The target is a polyketide cyclase from Intrasporangiaceae.

Target sequence: MGRADSEKEPLMPSYTRTTKIDVDQDTAYAYLSKAENLPEYFPRITEVTRKNGSEVNTTAVIEPPGEPEQKVHGTAWFKTDDDARKVEWGSEGSNHYHGELDFDPDGDDASTLRLTLSTESDHPGIEESIDETLATISAKLTEGS

Starting antibody Fv, numbered sequentially along each chain: VH: EVQLVESGGGLVQPGKSLKLSCEASGFDIDDNAMHWVRQAPGRGLESVAYINLKLGKIKYADAVKGRFTVSRDNAKNLLFLQMNILKSEDTAMYYCARLESKKSYWGQGTMVTVSS VL: DIQMTQSPSSLPASLGDRVTINCQASQDLGAALNWYQQKPGKAPKLLIYYASRLADGVPSRFSGSGSGRDSSFTISSLESEDIGSYYCQQTQFIPYTFGPGTKLEIK

Folding the sequences together gives this model.
Amino acid sequence: MGRADSEKEPLMPSYTRTTKIDVDQDTAYAYLSKAENLPEYFPRITEVTRKNGSEVNTTAVIEPPGEPEQKVHGTAWFKTDDDARKVEWGSEGSNHYHGELDFDPDGDDASTLRLTLSTESDHPGIEESIDETLATISAKLTEGS
Amino acid sequence: EVQLVESGGGLVQPGKSLKLSCEASGFDIDDNAMHWVRQAPGRGLESVAYINLKLGKIKYADAVKGRFTVSRDNAKNLLFLQMNILKSEDTAMYYCARLESKKSYWGQGTMVTVSS
Amino acid sequence: DIQMTQSPSSLPASLGDRVTINCQASQDLGAALNWYQQKPGKAPKLLIYYASRLADGVPSRFSGSGSGRDSSFTISSLESEDIGSYYCQQTQFIPYTFGPGTKLEIK
């Protein structure tokens, strides 16, 4: 039964970045496991609200070439596994994507954060975007207001 | 308006102690990570300490561990840097700073000179 | 603590020149790298955050790029008000650490 993901070896590219965060894994997970916090570290997402179960309503800003910024509304899924300290999200829309955050301890006061993004949209700069997301997460966890 | 004002600098002899103060206004030091950063005359910027009261986390630069201690007075919104066993290489302008992802706020600094 | 280096340490340049300063870190920073400008007698001013983002009110002639251990800072066309010292700063690991600085001078 658990063969679907491995046998579906997606055509979508997958990017993984791992970094050390200077807070313990429970502090990091507590912040990142709340879907409402996504707009704080994903700059194109401006609002996330709960809908049903694992479904969330999202508002994002897009910048089509040669056009003004536009707001778009959508639905995504957002799931957590507290025992595994795992956060996952994704979209079933025209642009399929899957994101995953995994946490490991690194001593008492730090943790390792691993972000994996699978997306149908393979473009230059995706790894740089993941690095910026991780830097933003680290900043939010270690700075105030 | 965010403001940071350092005080307490001066001339001290090696091996002695000095306590610096940082008065914050326009925000609460309990809610924000704060930094001490120093700059020796003619030299570059060097971090001294990080303090995040909300997380209960304090970290010191290697060069000052065991000699410098941060503390606070919440009622007066003051942050302190206690500097013990001062060395000539501690001579610097000392800044209190609030360093955010997109903005930084710095005081004007207070000068500490460690000389025989 | 994370070790940071910068090159060059001193950079004489002419008005209108394109200027590039490099920064290296002892560990992978991802994008957690800032650039500061400091004028003599003044507190440092943030120019670039997250390696490439322009801070509010900073002219577009300033830019940054890079990730991981290597980053660069560019002024596309040098102006007289750009004289000063420039520092990279890593923000991935606490305490934050700065590069040793680059002194930019007009020829």

All structures and outcomes below come from computational prediction, not measurement, and real binding may differ.

The first mutant combines VH N32D (CDR-H1) and VL R53K (CDR-L2) and is predicted to bind far worse than the starting design. Originally, VH N32 only grazes target G144, while VL R53 lies against target E132 and forms a salt bridge with it. Lysine keeps that charge but lacks arginine's broad guanidinium group, and aspartate brings negative charge toward an acidic stretch of the target. Either could matter, but the mutant cannot be placed reliably on the target.

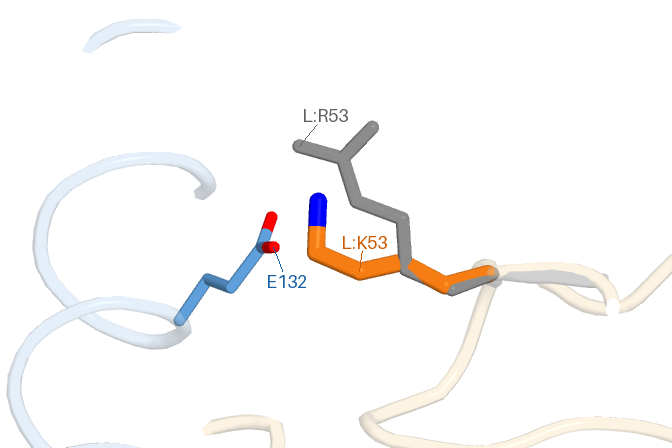
VL R53K near target E132, overlaid on the starting pose, with the old side chain gray, the new one orange and the target blue. Here and below, any dashes link polar atoms that lie close in one sampled model; the text goes by what most predictions agree on, which may be fewer bonds.

VH N32Q with VL I94K (CDR-L3) also falls far behind in the prediction. VL I94 rests against target loop residue D22 and hydrogen bonds to it through its backbone. Lysine might seem a natural partner for aspartate, but it gives up a compact hydrophobic side chain. With no dependable model of the complex, its effect cannot be separated from that of the longer amide at VH 32.

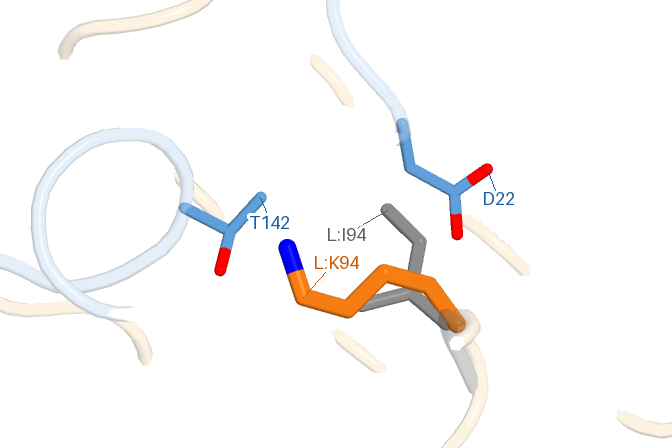
VL I94K beside target D22 and T142, overlaid on the starting pose.

Changing both CDR2 tyrosines, through VH Y50T and VL Y50K, brings a large predicted loss. VH Y50 hydrogen bonds to the backbone of target T142, and VL Y50 covers E132, A135 and T136 on the same target helix. The mutant's binding mode is uncertain, but threonine is probably too short to reach, and lysine offers no flat ring to lay on the helix.

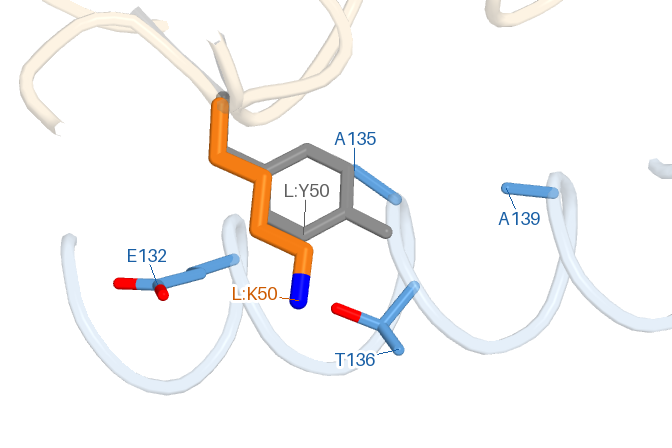
VL Y50K with target E132, A135, T136 and A139, overlaid on the starting pose.

The mutant carrying VL S52R (CDR-L2) and VL I94L comes out ahead in the prediction. Serine has no stable contact with the target, whereas arginine reaches the helix and forms salt bridges with E128 and E132. Leucine keeps the contacts with target D22 and adds packing against T142, and elsewhere VH L55 settles against target V23. Both charge pairing and a closer hydrophobic fit may contribute. This mutant becomes the current lead.

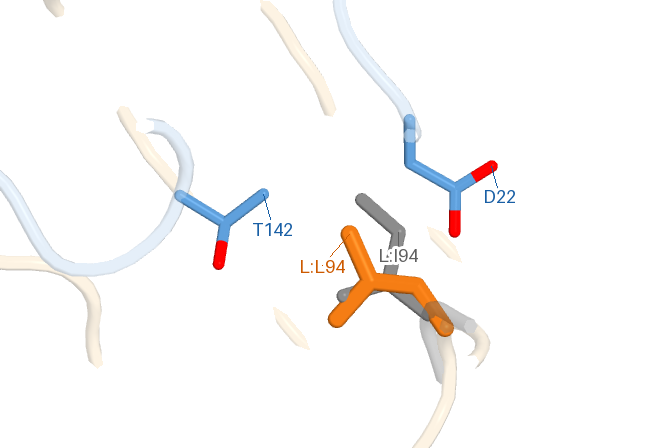
VL I94L with target D22 and T142.

Adding VH N32Y and VL F93E (CDR-L3) gives a further predicted gain. In the current lead, VL F93 only brushes target D22, while glutamate forms a salt bridge with K20 on a target strand. VH 32 remains at the margin of the target's C-terminal residues, so contacts say little about the tyrosine's role. Elsewhere, VL D28 pairs with target R17 and VH K54 hydrogen bonds to target S145, although VL Q92 loses its hydrogen bonds to the strand. Acidic side chains plausibly suit this basic patch. Both changes are carried forward into the current lead.

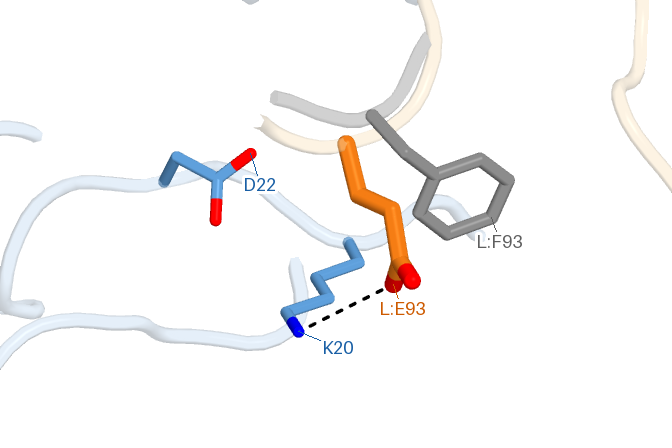
VL F93E with target K20 and D22.

VL A32P (CDR-L1) with VL R52I leaves predicted binding about the same, and neither change is kept. Proline fits more closely against target A135 than alanine does. VL R52, modelled in the current lead as lying against target E128 and hydrogen bonding to its backbone, gives way to an isoleucine that hardly reaches E132. The salt bridges to target R17 and D109 also disappear. New packing may offset these losses, or the arginine may contribute little.

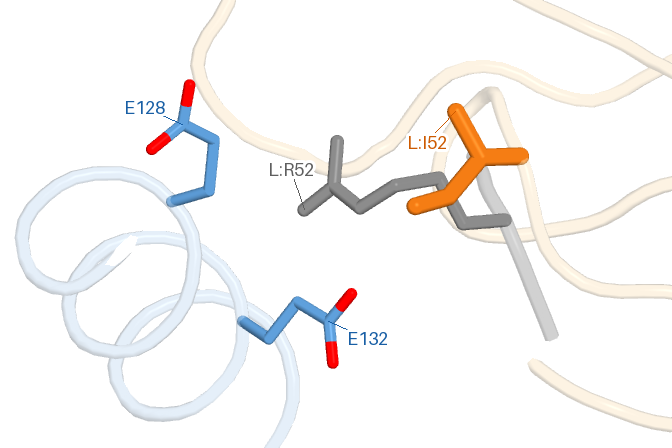
VL R52I with target E128 and E132.

The pair VH L55Y (CDR-H2) and VL R53Q is predicted to bind worse than the current lead. Tyrosine extends the leucine's packing on target V23 to T27 and L141. Glutamine still hydrogen bonds to target E132 but loses arginine's salt bridge and packing, and VH K57 loses its salt bridge with target D109. The larger hydrophobic contact apparently fails to make up for the weaker charge pairing, though the tyrosine may carry a cost of its own.

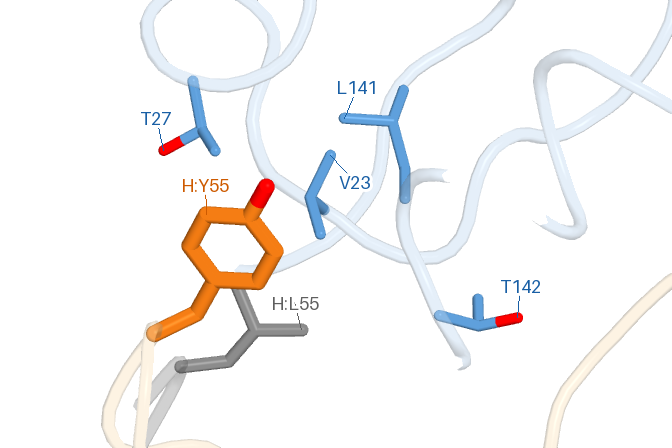
VH L55Y with target V23, T27, L141 and T142.

Two CDR-L1 changes, VL D28R and VL G30K, produce a large predicted loss. Arginine gives up the aspartate's salt bridge with target R17 and finds no lasting partner. Where glycine is barely in contact, lysine packs against target D131 and hydrogen bonds to the backbone of T18. VH S101 also loses a hydrogen bond to target E143. Placing positive charges near target R17 probably causes repulsion that outweighs the new contacts.

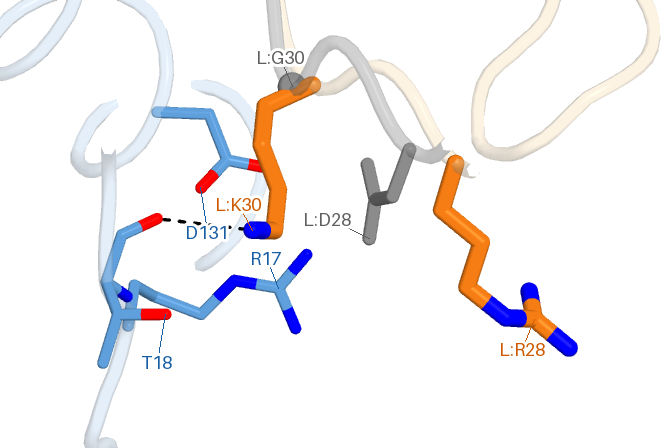
VL G30K and VL D28R with target R17, T18 and D131.

With VL D28W and VL R53H, the prediction is essentially unchanged, and the current lead stays. Tryptophan loses the salt bridge with target R17 and only skims D131. Histidine retains packing on target E132, with a hydrogen bond in place of the salt bridge. VL S67 and VL Q92 regain hydrogen bonds to target D131 and T19, respectively, which may compensate. The R17 bridge thus appears dispensable, supporting the idea that added positive charge hurts the preceding mutant.

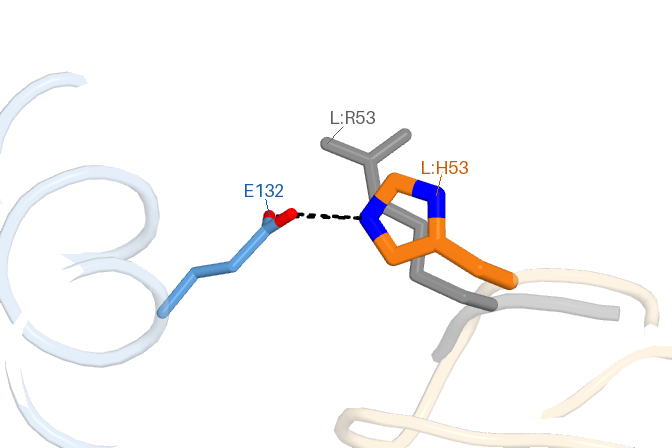
VL R53H with target E132.

VH K59A (CDR-H2) together with VL L94V comes out behind in the prediction. Alanine removes the lysine's salt bridge with target loop residue D109, and VH K57 loses its bridge to the same residue. Valine keeps the backbone hydrogen bond to target D22 but no longer packs against D22 or T142. The hydrogen bond from VH Y50 to target T142 goes too. Both new side chains seem too short to maintain these contacts, and either could account for the loss.

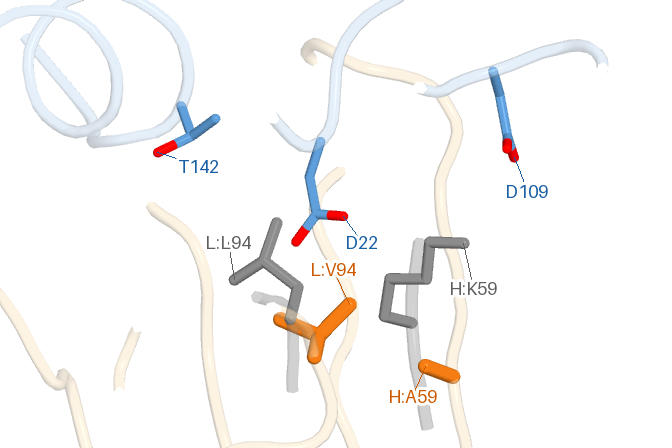
VL L94V and VH K59A with target D22, D109 and T142.

The mutant with VH E100G (CDR-H3) and VL G30Y is predicted to bind about as well as the current lead and is not retained. Glycine removes the glutamate's packing on target E143, and VH S101 loses its hydrogen bonds there, although VH H35 gains one. Tyrosine fills the space beside VL 30, contacting target R17, T19 and D131 and hydrogen bonding to the backbone of T18. There is evidently room for a neutral ring, whose contacts may balance those lost from CDR-H3.

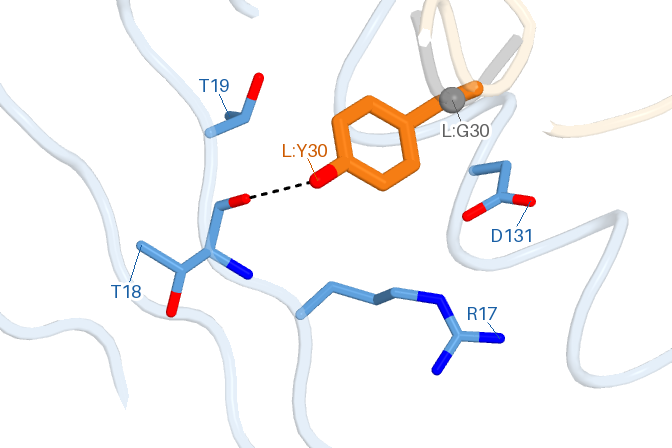
VL G30Y with target R17, T18, T19 and D131.

A large predicted loss follows VH Y50Q with VL R53L. Glutamine does not reproduce the tyrosine's hydrogen bond to the backbone of target T142 and makes no persistent contact. Leucine cannot pair with the carboxylate of target E132 and scarcely meets it. VH A33 also loses its packing on target E143. Polar anchors at separate points on the helix vanish together, which probably explains the size of the drop.

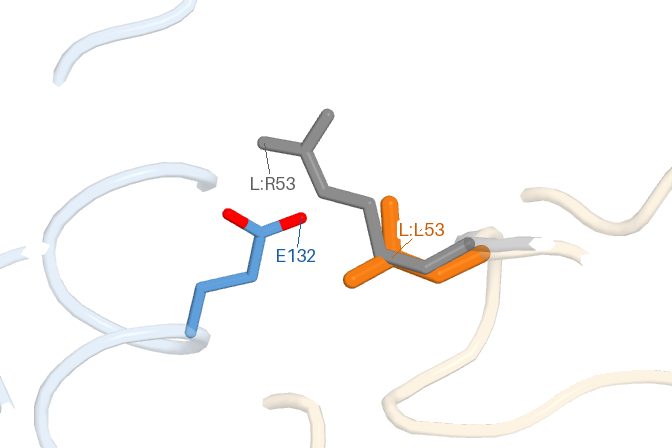
VL R53L with target E132.

Paired instead with VH L99Y (CDR-H3), VH Y50Q again lands far behind in the prediction. VH L99 has only marginal contact with target E143, and a bulkier ring might disturb the loop. No reliable complex emerges to test this idea. Every mutant lacking VH Y50 fares much worse, which suggests that this tyrosine matters, although it is never changed alone.

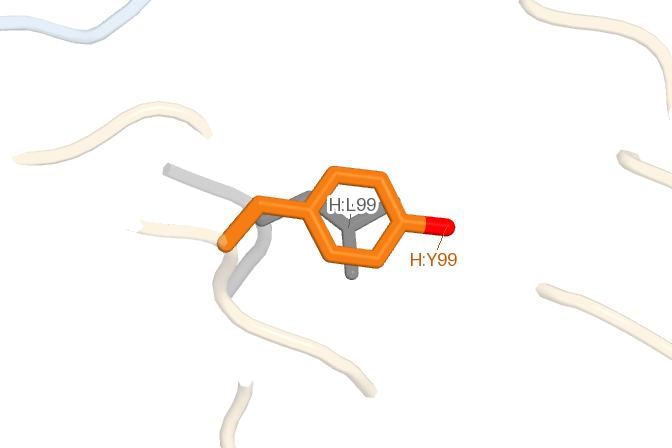
VH L99Y overlaid on the current lead's pose, with no target residue close enough to be drawn.

VL A32P combined with VL Y50E is predicted to bind far worse. Proline again packs on target A135. Glutamate preserves the tyrosine's contacts with target E132, A135 and T136 and adds a hydrogen bond to the T136 backbone, so the local contacts do not explain the result. Further away, VH S101 loses a hydrogen bond to target E143, and the R17 salt bridge breaks. Since the proline is tolerated in an earlier mutant, the likelier cause is exchanging an aromatic ring for a negative charge beside target E132.

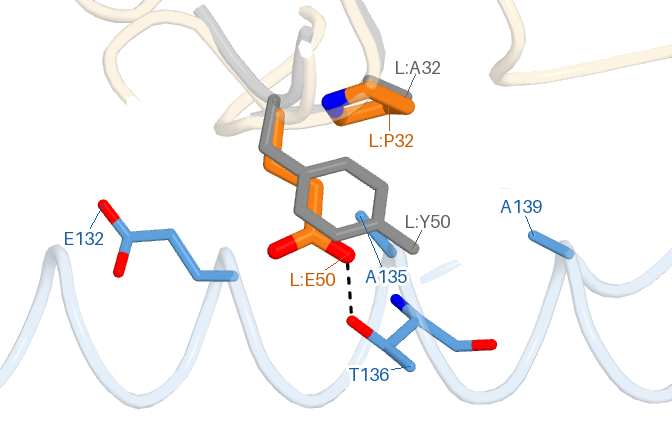
VL Y50E and VL A32P with target E132, A135, T136 and A139.

The best design overall carries VH N32Y, VL S52R, VL F93E and VL I94L. It has a confidently modelled interface and is predicted to bind far better than the starting design.

Final sequence: VH: EVQLVESGGGLVQPGKSLKLSCEASGFDIDDYAMHWVRQAPGRGLESVAYINLKLGKIKYADAVKGRFTVSRDNAKNLLFLQMNILKSEDTAMYYCARLESKKSYWGQGTMVTVSS VL: DIQMTQSPSSLPASLGDRVTINCQASQDLGAALNWYQQKPGKAPKLLIYYARRLADGVPSRFSGSGSGRDSSFTISSLESEDIGSYYCQQTQELPYTFGPGTKLEIK

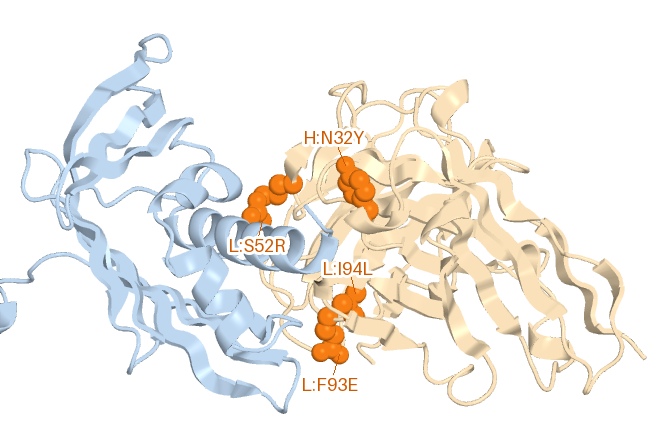
The final complex, with the target pale blue, the binder pale orange and the side chains that differ from the start as orange spheres.

The predictions favor a binder that follows the target's C-terminal helix and matches the charges around it, with the caution that changes are only ever tested in pairs. Tyrosine is preferred at VH 50, to reach the T142 backbone, and at VL 50, to cover E132, A135 and T136. Target E132 suits a side chain at VL 53 that both packs and donates hydrogen bonds, with arginine retained and histidine tolerated, while arginine at VL 52 appears optional. VH A33, VH E100 and VH S101 hold target E143, although the CDR-H3 contacts seem replaceable.

Beside the helix, the models favor leucine at VL 94 between target D22 and T142, lysines at VH 57 and VH 59 facing target D109, and glutamate at VL 93 opposite target K20. Near target R17, acidic or neutral residues are accepted. The predictions argue against positive charge near R17, negative charge against E132, loss of either CDR2 tyrosine, and shortened side chains at VL 94 and VH 59. Extra contacts alone do not ensure a predicted gain.